# Reading a nanobody interface with a DUF7661 domain-containing protein

Target, a DUF7661 domain-containing protein: MMIFNVFGRLIGVKRSEAGYLLFNVSGAEYKCSRIYDVIIPDFIAEDEIPQWLDDIYHEAATMEYPDVYRVE

Starting nanobody: QVQLQESGGGLVQPGGSLRLSCAASGFTLSTGAMYWVRQAPEKGLEWVSTISGYRGYTYYKDSVKGRFTVSRDNAKNTLYLQMNSLKPEDAAQYYCAKEEAYYDYDDGTLGATFYRGQGTQVTVSS

The site combined a helical stretch of the target (E48 to A60), a loop region (I35 to I44) and strand residues V6, R9, I11 and N24. All structures and binding effects here were computed, with nothing measured experimentally.

Numbering is sequential along each chain, not by an antibody scheme. Every mutation was in the binder, and each mutant was compared with the parent sequence, meaning the best design up to that point.

## The CDRs along the target helix

For the A33M mutant, we'd expect weaker binding than the parent's. In CDR1, A33 had rested against target W52. The mutant could not be placed reliably, but a plausible reading is that methionine needed more room than the indole ring left.

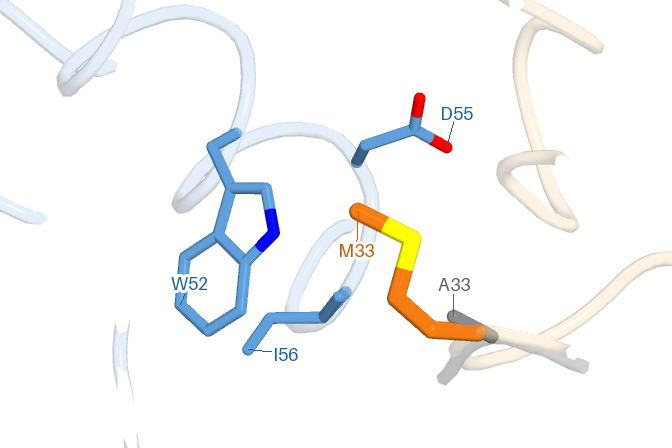
A33M beside target W52, D55 and I56, with the old side chain gray, the new one orange and target residues blue. The close-ups each come from a single predicted structure, whose polar contacts are dashed; some don't hold up in repeat predictions, and the text doesn't count them.

Due to R55G and A112G, the predicted interaction was undermined. Binder R55 had formed salt bridges with target D54 and D55, while A112 only grazed target D37, V38 and Y57. No dependable pose emerged. Lost charge pairing could explain the result, as could two glycines loosening the loops.

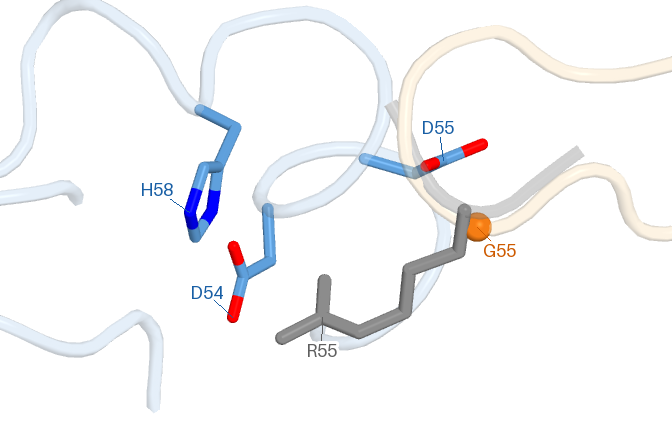
R55G with target D54, D55 and H58.

The Y35F/A101R mutant was predicted to associate about as readily as the parent, and was not kept. The pose shifted: binder position 35 went from brushing target P41 and W52 to packing against F43, and position 101 moved from target Y57 to I39. CDR2 gained hydrogen bonds to target D54 and D55 but lost one to H58 and the D55 salt bridge, so the changes may have cancelled.

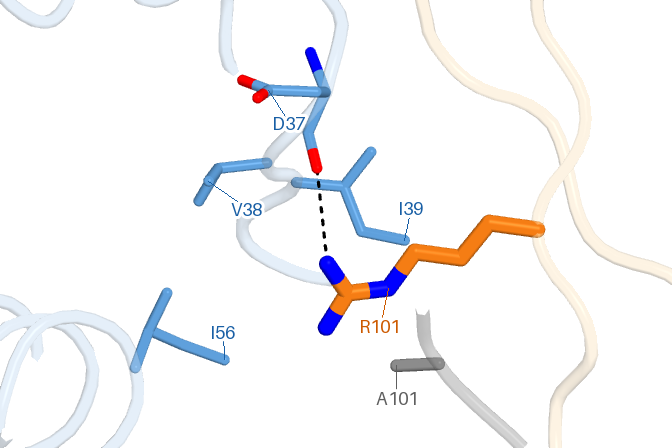
A101R near target D37, V38, I39 and I56, with the old binder laid onto the new pose.

When Y54E and A101K were introduced, modelled binding weakened sharply. Binder Y54 had lain against target D55 and H58, hydrogen-bonding to the latter, and A101 had touched target Y57. The new arrangement was uncertain. Either a carboxylate beside an acidic patch or a long, charged lysine in alanine's place could have been responsible.

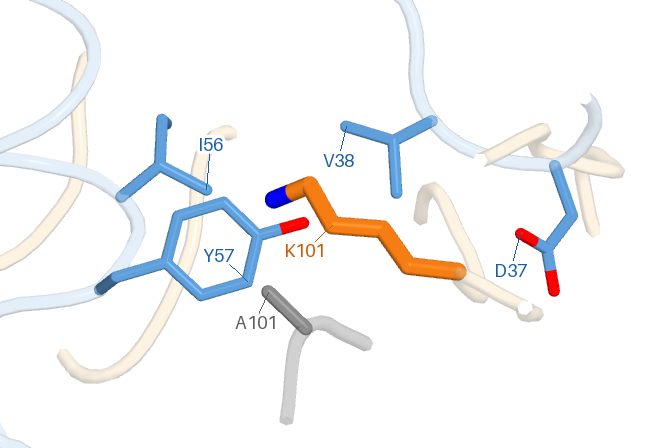
A101K laid onto the earlier design's pose, with target D37, V38, I56 and Y57.

With Y59W, the computed association seemed to hold, and the parent sequence stayed. Both rings covered target F43, I44 and W52, suggesting that tyrosine already served this hydrophobic patch. Changes elsewhere included a new contact from binder Y105 to target A60 and a lost hydrogen bond from binder T109 to target N24.

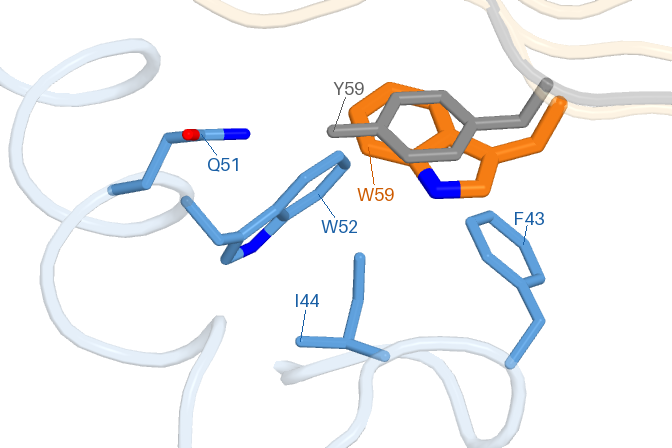
Y59W with target F43, I44, Q51 and W52.

Applied to the parent sequence, A33W strongly disfavored predicted binding. Alanine's contact with target W52 gave way to a complex that could not be modelled with confidence. Together with methionine's milder penalty, this suggested a size limit at binder position 33.

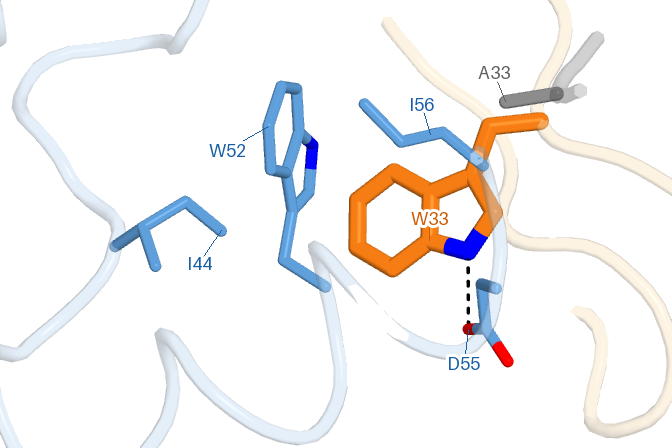
A33W with target I44, W52, D55 and I56.

For the S52L mutant, we'd expect stronger binding, and it became the parent sequence. Leucine gave up serine's hydrogen bond to target D55 but still packed there, and also reached target W52. Binder G53 gained a backbone hydrogen bond to D55, and binder Y35 and W47 settled against target P41. The added nonpolar contact apparently outweighed the losses, which included binder R55's salt bridge to D55.

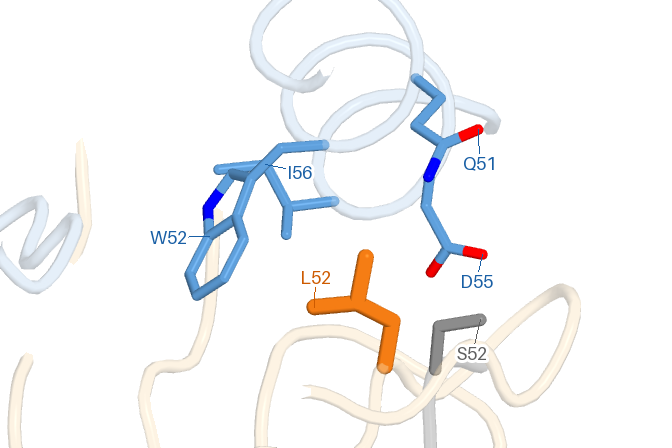
S52L with target Q51, W52, D55 and I56.

## CDR3 at the target loop and strands

Due to A112Y and T113K, the modelled interaction was badly undermined. Binder A112 had sat against target D37 and V38, with T113 just reaching D37. Lysine might in principle pair with that aspartate, but there was no trustworthy pose to show it. Crowding by tyrosine was one possible cause.

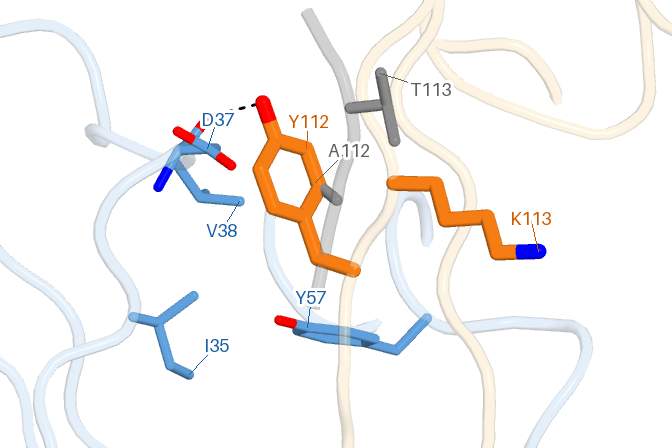
A112Y and T113K with target I35, D37, V38 and Y57.

The L110R mutant was predicted to associate far less readily than the parent. Binder L110 had nestled among target V6, R9, I11 and Y57, its backbone hydrogen-bonded to N24. The mutant's placement was unresolved, but a positive charge probably suited this largely nonpolar pocket poorly, especially beside target R9.

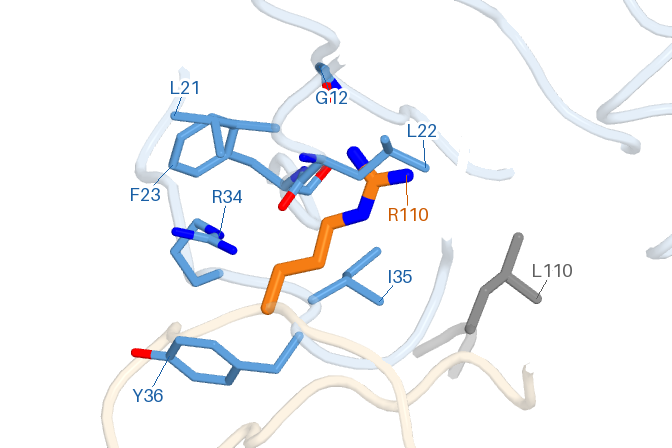
L110R laid onto the earlier design's pose, with target G12, L21, L22, F23, R34, I35 and Y36.

When E99L was introduced, predicted binding weakened. Glutamate had contacted target V38, and leucine kept that contact while adding target W52 and I56. That looked like useful hydrophobic packing, so the contacts did not explain the decline.

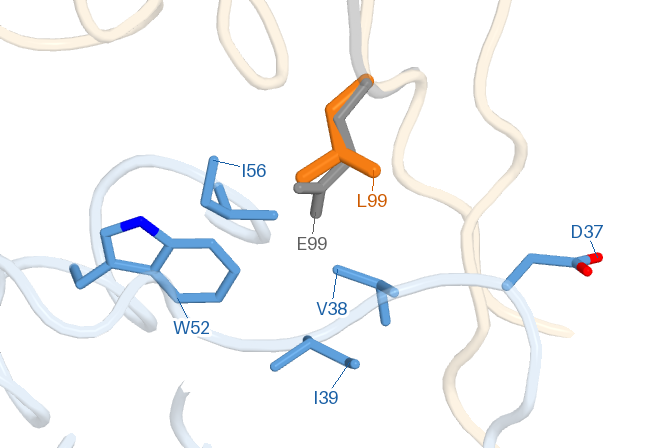
E99L with target D37, V38, I39, W52 and I56.

With Y57A and Y103F, the computed association seemed to deteriorate greatly. Binder position 57 lost its packing against target Q51, and F103 stayed on target R9 without tyrosine's hydrogen bond. Binder R55 regained its salt bridge to target D55, but the backbones of binder G53 and Y54 lost their hydrogen bonds to it. Removing the ring at 57 may have unsettled CDR2, though neither mutation was tested alone.

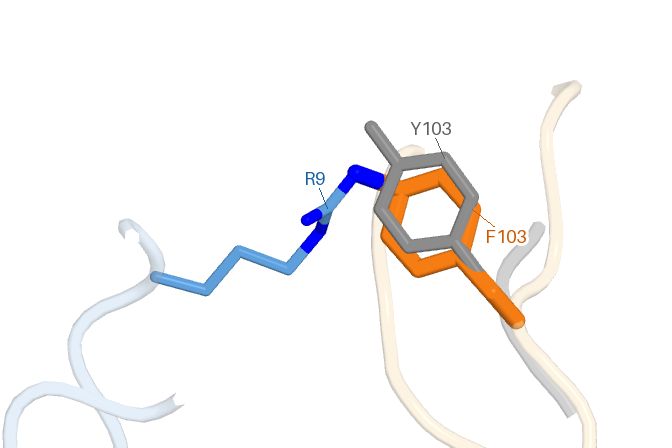
Y103F beside target R9.

Applied together, Y103F and L110F strongly favored predicted binding, and both entered the parent sequence. F110 kept leucine's contacts with target V6, R9, I11 and Y57 and the backbone hydrogen bond to N24, perhaps filling the pocket more fully. F103 again lost the hydrogen bond to target R9, but now reached A60. The credit could not be divided, although that hydrogen bond was evidently dispensable here.

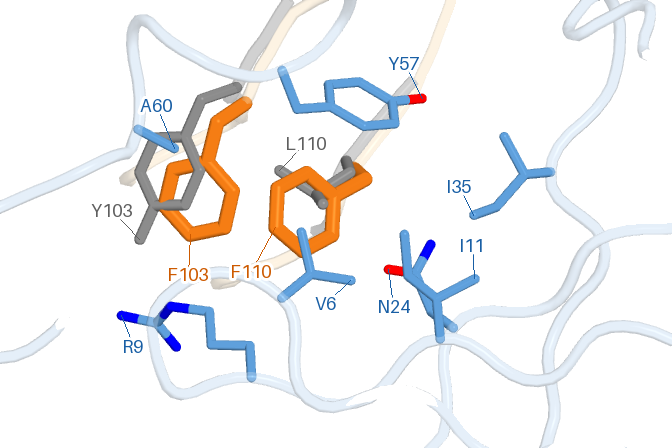
L110F and Y103F with target V6, R9, I11, N24, I35, Y57 and A60.

For the L52V/A112Y mutant, we'd expect much weaker binding than the parent's. Binder L52 had leaned on target W52 and D55, and A112 on target D37, but the mutant found no convincing pose. Valine may have been too short or tyrosine too bulky. Both pairs containing A112Y fared badly, which cast suspicion on it without isolating it.

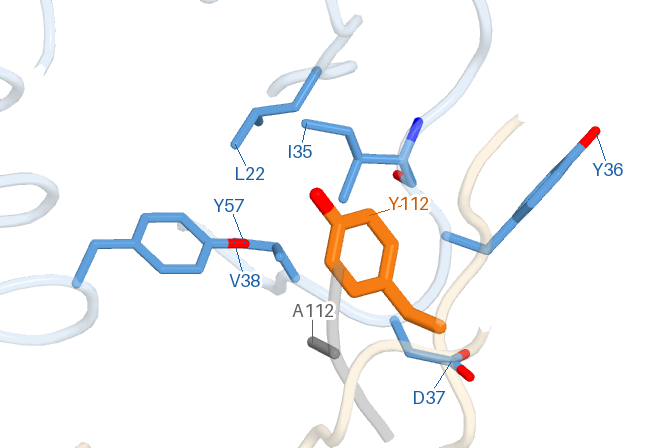
A112Y laid onto the earlier design's pose, with target L22, I35, Y36, D37, V38 and Y57.

Due to E99V and G111A, the predicted interaction was reinforced, and both were carried forward. Binder position 99 exchanged contact with target V38 and a hydrogen bond to the I39 backbone for packing against D37 and I39. A111 preserved glycine's backbone hydrogen bond to target Y57. Since E99L had done worse, removing the charge seemed an insufficient explanation. Valine's compact shape or a stiffer loop from alanine may have helped.

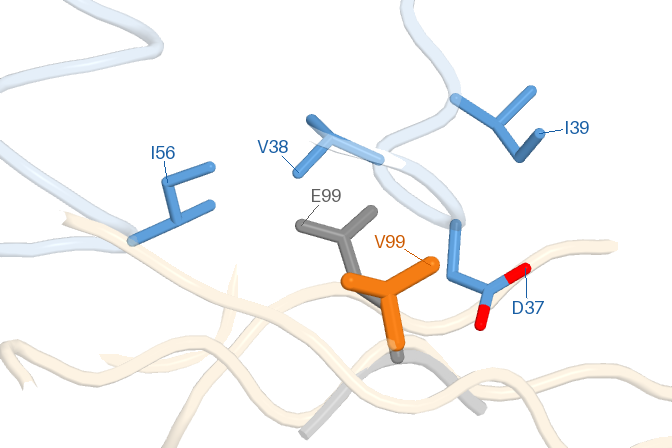
E99V with target D37, V38, I39 and I56.

The G32F/F110I mutant was modelled as associating far less readily than the parent. Binder G32 had only skimmed target D55 and I56, while F110 occupied the pocket of target V6, R9, I11 and Y57. With no reliable new structure, crowding in CDR1 and a poor fit for branched isoleucine both remained possible.

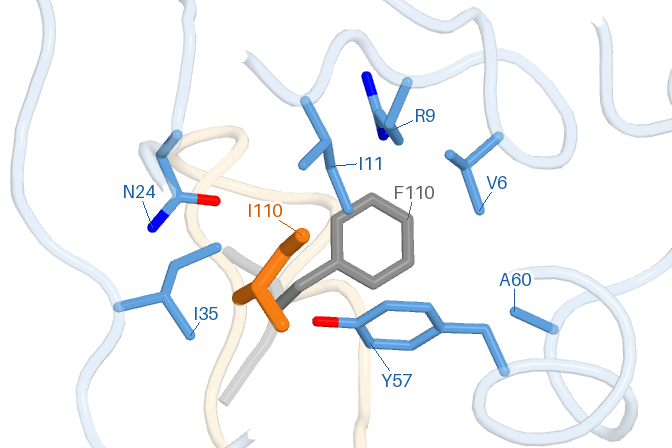
F110I with target V6, R9, I11, N24, I35, Y57 and A60.

## The surface around target Q51 and W52

When L52S and Y57T were introduced, computed binding weakened. Serine recovered its hydrogen bond to target D55 but lost contact with target W52, and threonine hardly reached target Q51. Binder G53 and Y54 also lost their backbone hydrogen bonds to D55. This agreed with the earlier preference for leucine, though threonine may have shared the cost.

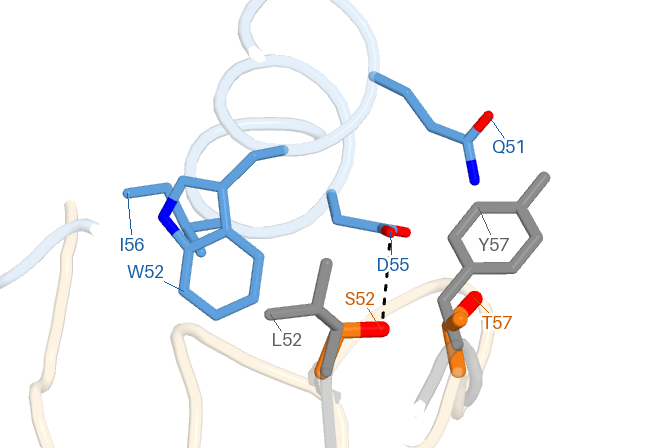
L52S and Y57T with target Q51, W52, D55 and I56.

With Y35I and Y59R, the predicted association seemed to deteriorate severely. Binder Y35 had hydrogen-bonded to the target I39 backbone and packed against I39, P41 and W52, whereas isoleucine made no lasting contact. Binder R59 still touched target F43 and I44 and formed a salt bridge with E48, but lost tyrosine's W52 packing and Q51 hydrogen bond. The charge pair apparently could not make up for the two rings.

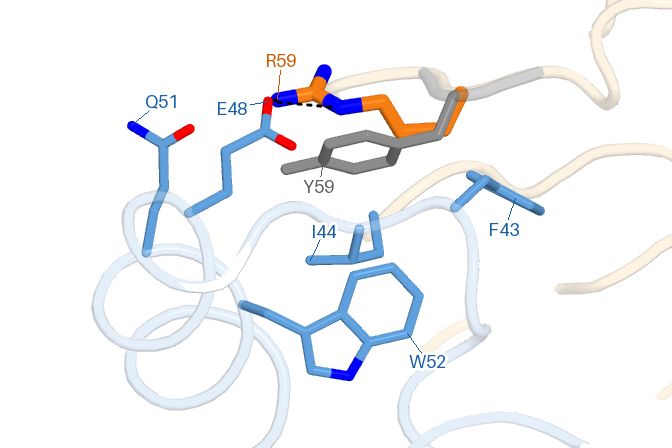
Y59R with target F43, I44, E48, Q51 and W52.

## The whole interface

The best design carried S52L, E99V, Y103F, L110F and G111A. It was predicted to bind far better than the starting nanobody, with a confidently modelled interface.

Final sequence: QVQLQESGGGLVQPGGSLRLSCAASGFTLSTGAMYWVRQAPEKGLEWVSTILGYRGYTYYKDSVKGRFTVSRDNAKNTLYLQMNSLKPEDAAQYYCAKVEAYFDYDDGTFAATFYRGQGTQVTVSS

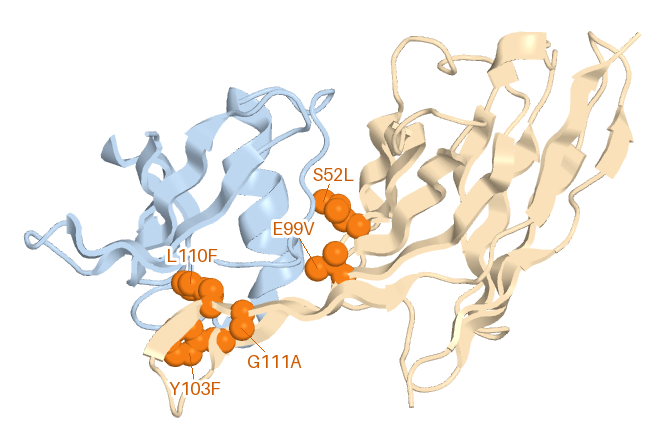
The final complex, with the target pale blue, the binder pale orange and side chains that differ from the start as orange spheres.

Along the target helix, the predictions favored leucine at binder position 52 against target W52 and D55. Around it, binder G53, Y54 and R55 offered backbone hydrogen bonds to target D55, with Y54 also engaging target H58 and R55 pairing with target D54. Aromatics at binder positions 35 and 59 covered target I39, P41, F43, I44 and W52, while binder Y57 lay against target Q51.

In CDR3, the predictions favored phenylalanine at 110 in the pocket of target V6, R9, I11 and Y57, together with phenylalanine at 103 against R9. They also favored the pairing of valine at 99, beside the target loop, with alanine at 111.

The clearest things to avoid were bulk at binder position 33, arginine at 110 and leucine at 99. On the weaker evidence of paired mutations, the predictions also favored keeping a small residue at 32, alanine at 112, the positive charge at 55 and the rings at 35, 54, 57 and 59.